Side chains at the interface of a minibinder and a SET domain protein

The target is a SET domain-containing protein from Gammaproteobacteria. The site consists largely of loops, with parts of helices and strands, and mixes hydrophobic side chains with charged ones.

Target sequence: MNYELEDVIDNLKYSDIRPSEIHGNGLFATDSIPEDTELGQLDGQLIPETLHHKMQLTLEWNAIEENVLLVRPYRTKYSYINHSRTPNLKLVGIPLRVITTRAVKSGEEFTLDYREEKLSKEYIDTKGKYYL

The binder has 74 residues and meets the site with three helices and a loop.

Starting sequence: HKVTYRDVAKEFAKLIDLFENAEKTSPEEFEKVFQRTVKGNRELKERGIVSAERADLLEEILEFFREQFLKLKQ

Structure prediction before any mutation:
Amino acid sequence: MNYELEDVIDNLKYSDIRPSEIHGNGLFATDSIPEDTELGQLDGQLIPETLHHKMQLTLEWNAIEENVLLVRPYRTKYSYINHSRTPNLKLVGIPLRVITTRAVKSGEEFTLDYREEKLSKEYIDTKGKYYL
Amino acid sequence: HKVTYRDVAKEFAKLIDLFENAEKTSPEEFEKVFQRTVKGNRELKERGIVSAERADLLEEILEFFREQFLKLKQ
Repeated sequence: MNYELEDVIDNLKYSDIRPSEIHGNGLFATDSIPEDTELGQLDGQLIPETLHHKMQLTLEWNAIEENVLLVRPYRTKYSYINHSRTPNLKLVGIPLRVITTRAVKSGEEFTLDYREEKLSKEYIDTKGKYYL
Repeated sequence: HKVTYRDVAKEFAKLIDLFENAEKTSPEEFEKVFQRTVKGNRELKERGIVSAERADLLEEILEFFREQFLKLKQ
């Protein structure tokens, strides 16, 4: 049950990793949290998917857009945020921060809409080459 | 200042960038960043900040990057 938790860097406040009804494990609120609360910063390096395949990397990753992965050398809580079309999290600013879109009750699953949380082309072209 | 996981991740990201720009990267600069990344990763492992399994995997990946970089510079 919790072996993955021991291997996960605790980088997002007010959250625990638990089995999810959406898929696999998910990230869940440990407190009642107001709207516009920052949980933490998006961490990872943007790289081409082709580089990831070419180097046969086994890094933690999220797909951001076509041929663009957000990769991390260490597993973090961000990796456990499941997708939803009615999300309660959003990504805001530079550096990107993980922020609630509404009040979230203790025990509720945190979600993002990965189709709507695309990084801007300007950000990708300037800051996305380096770790966030 | 004790090294953080973000410090090591930033060094690794720099190493990737140097690799992608291998034609413009001196072997000396690559080696310096490689060694800092390895050292930081080992420190995180010793302090229990990251699991030994994850740290060992990253070290294998780092060695692979170094080998590939040296081949490109031949």

Every structure and binding outcome here is computed rather than measured. Each design is made from, and compared with, the best so far, called the parent. Substitutions are always in the binder.

Binder R54, in helix 3, forms salt bridges with target D7 and E60 and lies against Y74, close to R75. Binder L58 rests on target P73 and Y74. Would R54→M + L58→Y outcompete the parent? No, it is predicted to lose heavily. It cannot be placed reliably on the target; lost charge pairing or added bulk could be responsible.

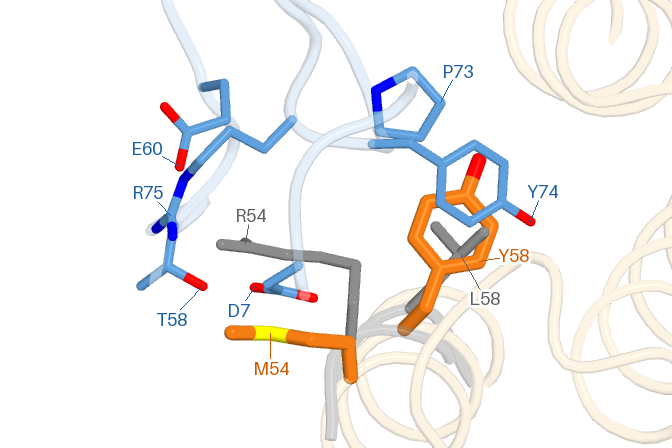
R54→M + L58→Y laid onto the parent's pose, with old side chains gray, new ones orange, and target residues, including D7, E60 and Y74, blue. These views use one predicted model apiece and draw its polar contacts as dashes; the text counts only contacts that most of the models share.

In helix 2, binder L44 also leans on target Y74. Is L44→Y enhancing, neutral or detrimental? Detrimental, by prediction. No dependable binding arrangement emerges, perhaps because a tyrosine ring is too large for the leucine's space.

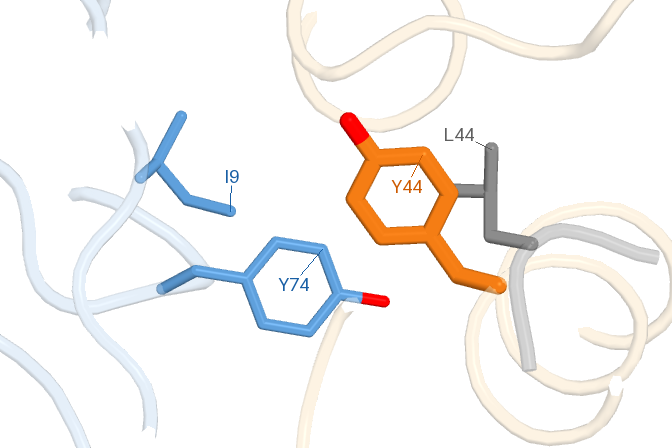
L44→Y beside target I9 and Y74.

What follows from R54→V + Q68→V, which removes the arginine's salt bridges and replaces a helix 3 glutamine touching target M55? Reduced predicted binding, with the placement uncertain. Two designs lacking R54 have now lost, which suggests it matters, though neither changes it alone.

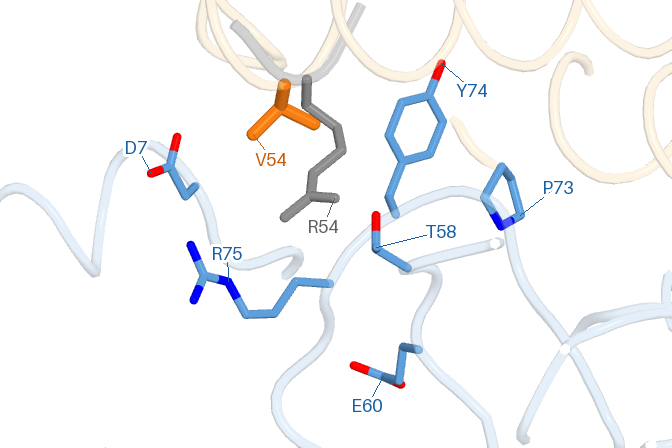
R54→V near target D7, E60, Y74 and R75.

Binder A9, in helix 1, sits against target P73 and Y131. Would A9→E beat the parent? Plausibly not; the predictions look evenly matched. The glutamate keeps target P73 but approaches the like charge of D43. The binder shifts, gaining hydrogen bonds to the backbone of target D7 and T58 while losing packing on M55 and L57. These changes may cancel, and the parent stays.

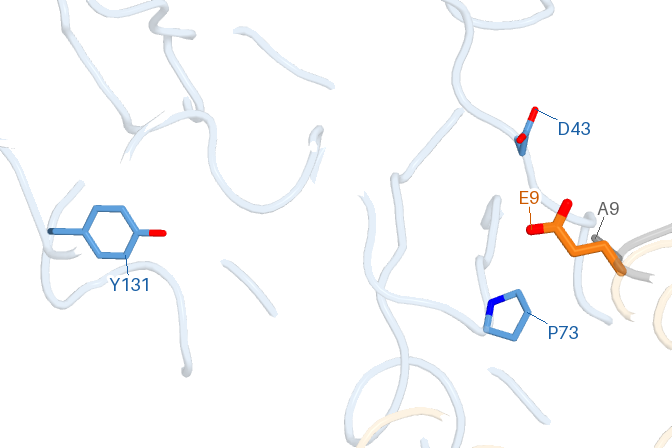
A9→E with target D43, P73 and Y131.

Also in helix 1, binder Y5 touches target I9 and Y74 and hydrogen-bonds to D43, while binder E20 meets target L51. How should we classify Y5→E + E20→G? As detrimental to predicted affinity. There is no trustworthy pose to inspect, but glutamate could repel target D43, and glycine could loosen the helix.

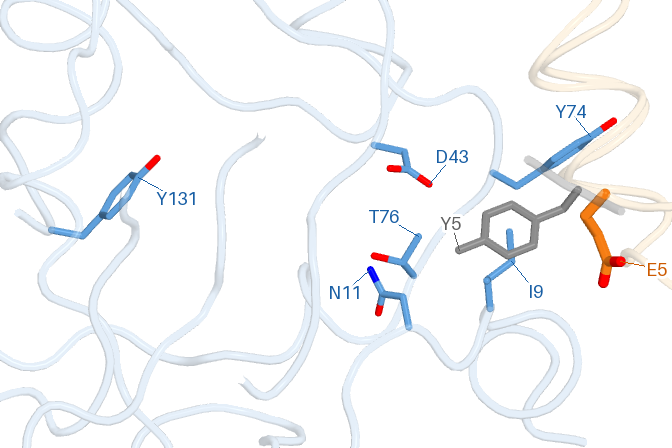
Y5→E among target I9, D43 and Y74.

From the binder's loop, V50 presses on target Y74. What does V50→M mean for binding? A predicted weakening. Its contacts are unresolved, though a long side chain may fit poorly where compact valine sits.

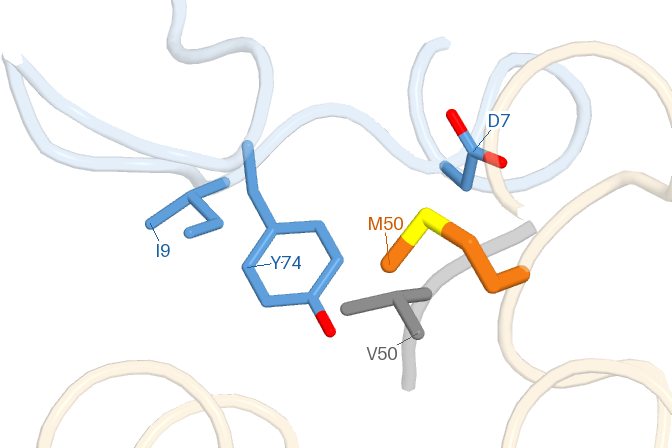
V50→M near target D7, I9 and Y74.

Would V50→L, at that same contact with target Y74, outcompete the parent? No, it is expected to lose, again without a reliable pose. Both replacements are hydrophobic, so valine's size or shape probably matters here.

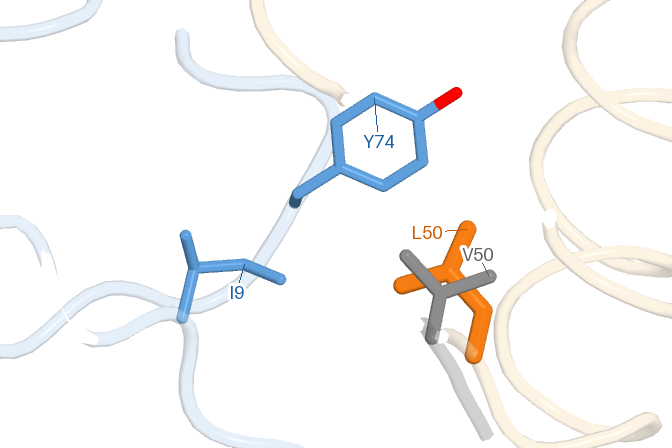
V50→L beside target I9 and Y74.

Return to binder Y5, on target I9, D43 and Y74, and binder E20, on target L51. Does Y5→Q + E20→K help, hurt or change nothing? It helps predicted affinity, and this design becomes the parent. Binder Q5 keeps the packing on target I9 and Y74 and hydrogen-bonds to the backbone of D7; binder K20 bonds to the backbone of target L46. As the pose shifts, binder R6 and I49 gain hydrogen bonds to the backbone of target D10 and D7, respectively. Unlike the earlier glutamate and glycine, both new residues offer side-chain hydrogen-bond donors, a plausible advantage that we cannot assign to either alone.

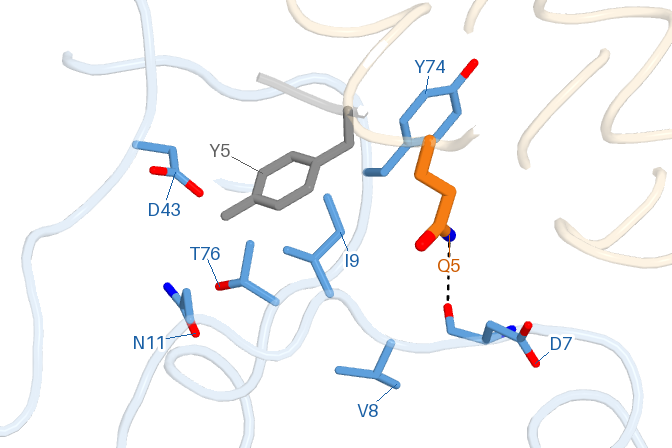
Y5→Q with target D7, I9, D43 and Y74.

In helix 3, binder E53 has no lasting target contact, and F64 now touches target L51. What is the consequence of E53→F + F64→I? Greatly reduced predicted binding. No convincing complex emerges, so contacts cannot tell us why.

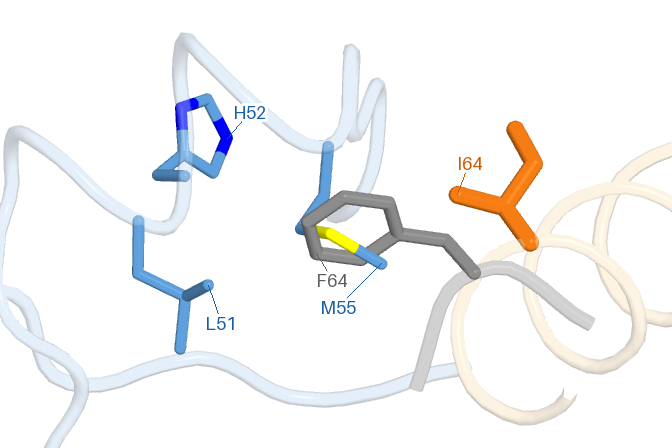
F64→I near target L51, H52 and M55.

Binder I61, in the same helix, lies on target M55 and L59. Would I61→A + F64→L, which also replaces that ring on target L51, outcompete the parent? Yes, it is predicted to, and both substitutions carry forward. Binder A61 still touches target L59, binder L64 meets target M55, and binder F12 and L58 now reach target L59 too. Smaller side chains may let the surrounding surfaces settle together.

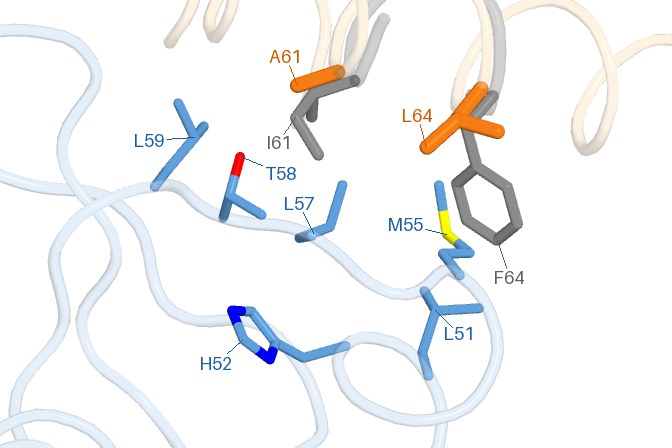
I61→A + F64→L facing target L51, M55 and L59.

Back in helix 1, binder R6 forms a salt bridge with target D43, and binder F19 rests on target L51. Is R6→M + F19→L enhancing, neutral or detrimental? The computed effect is detrimental. The methionine only grazes target I9, and the leucine scarcely reaches target L51. Gains elsewhere, including a salt bridge from binder R54 to target E60, apparently fail to compensate.

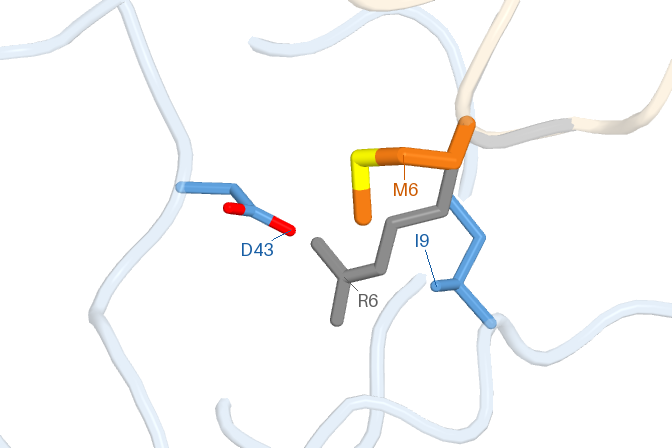
R6→M near target I9 and D43, with the parent laid onto the new pose.

Along that helix, binder V8 touches target Y74, and binder F12 covers target L59 and P73. How does binding respond to V8→L + F12→R? It is predicted to fall sharply, leaving no credible pose. Burying a charge on a hydrophobic patch is probably costly, and leucine may also crowd target Y74.

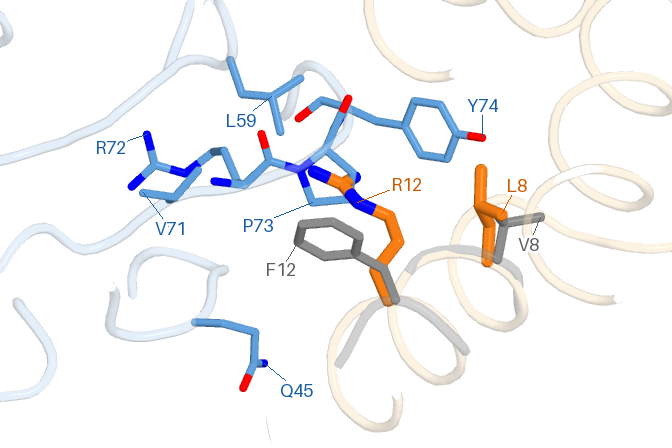
V8→L + F12→R laid onto the parent's pose, by target L59, P73 and Y74.

Binder L57, in helix 3, just brushes target T58 and L59. Would L57→W win against the parent? No, it is expected to lose by a wide margin. Tryptophan hydrogen-bonds to the backbone of target T58 and lies against target E60, added contacts that do not explain the loss.

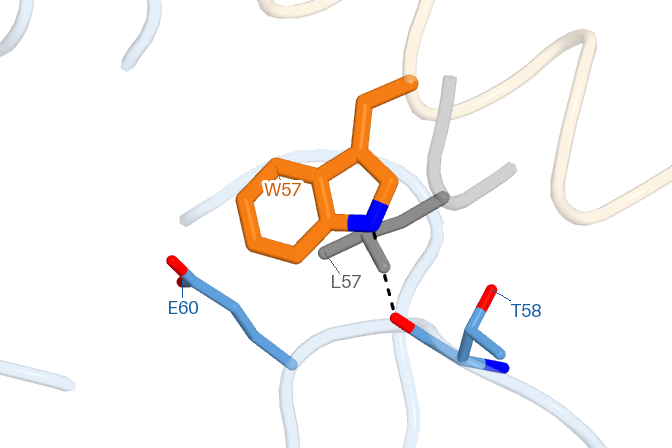
L57→W beside target T58 and E60.

Binder A61 sits against target L59. How would you classify A61→L? As strongly detrimental to modelled affinity. Leucine reaches target M55 as well as L59, but binder L58 loses its hold on target L59. This single substitution supports the idea that a small residue at 61 leaves its neighbours room to fit.

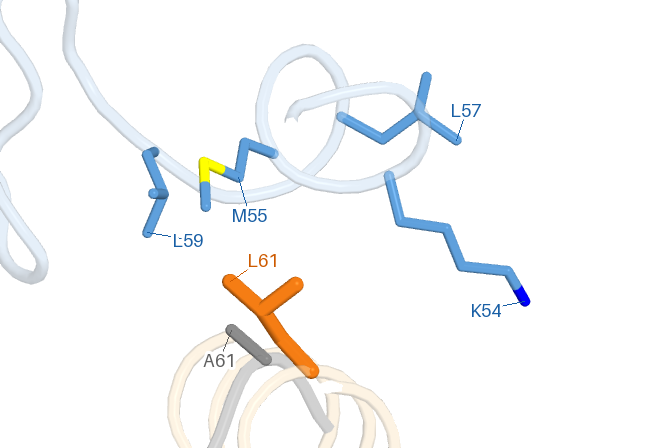
A61→L among target K54, M55, L57 and L59.

Binder R6 pairs with target D43, while binder R54 now lies against target Y74 and the similarly charged R75. What comes of R6→N + R54→W? Much weaker predicted binding. Asparagine gives up the salt bridge and hardly reaches target I9. Tryptophan meets target T58 and Y74 and bonds to the backbone of P73, but the binder's loop loses hydrogen bonds to target E6 and D7. The lost polar links may outweigh the new contacts.

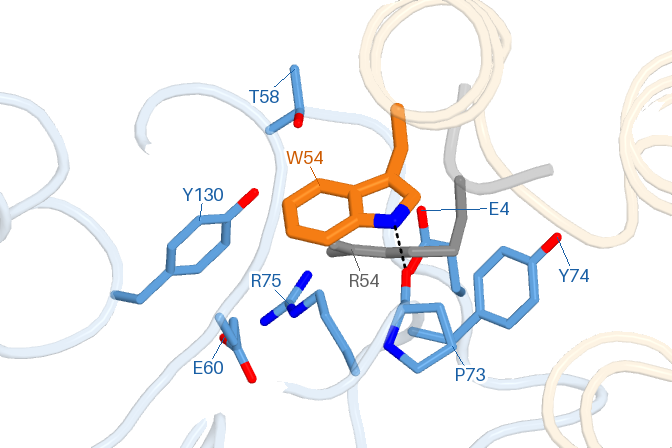
R54→W near target T58, P73, Y74 and R75.

Binder V8 makes a purely nonpolar contact with target Y74. Would V8→S outcompete the parent? Yes, the prediction is that it would, and the substitution is kept. Serine stays against target Y74 and adds a hydrogen bond to it. That bond plausibly explains the gain, although contacts also rearrange elsewhere, with binder A61 trading target L59 for T58.

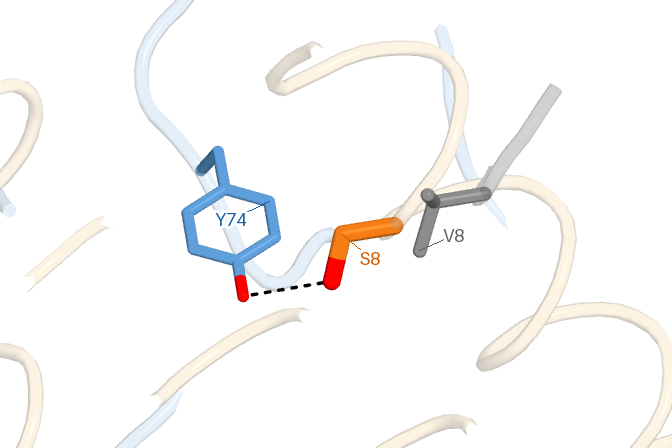
V8→S beside target Y74.

The best design overall carries Y5→Q + V8→S + E20→K + I61→A + F64→L. It is predicted to bind far better than the start, through a confidently modelled interface.

Final sequence: HKVTQRDSAKEFAKLIDLFKNAEKTSPEEFEKVFQRTVKGNRELKERGIVSAERADLLEEALELFREQFLKLKQ

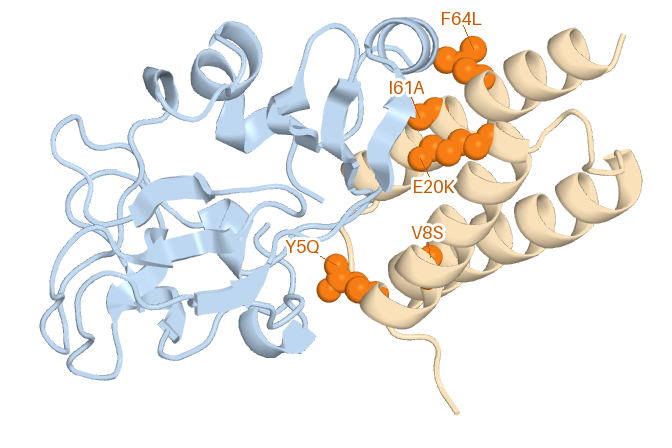
The final complex, with the target pale blue, the binder pale orange, and side chains that differ from the start as orange spheres.

So what does this target want? Around target Y74, the predictions favor closely fitted hydrophobic residues at binder L44, V50 and L58, with hydrogen bonds from binder S8 and N41. Across target I47, L51, M55, L59 and P73, the favored design offers hydrophobic binder residues F12, I16, F19, L64 and F65, with a small alanine at 61. Binder Q5 and K20 supply hydrogen bonds to the target backbone, and binder R6 a positive charge for target D43.

The predictions disfavor larger side chains at binder positions 44, 50, 57 and 61. They also disfavor designs that replace binder R6, F12 or R54, though each of those is changed only alongside another substitution. Throughout, they favor fit over bulk: a larger side chain can touch more of the target and still lower predicted affinity.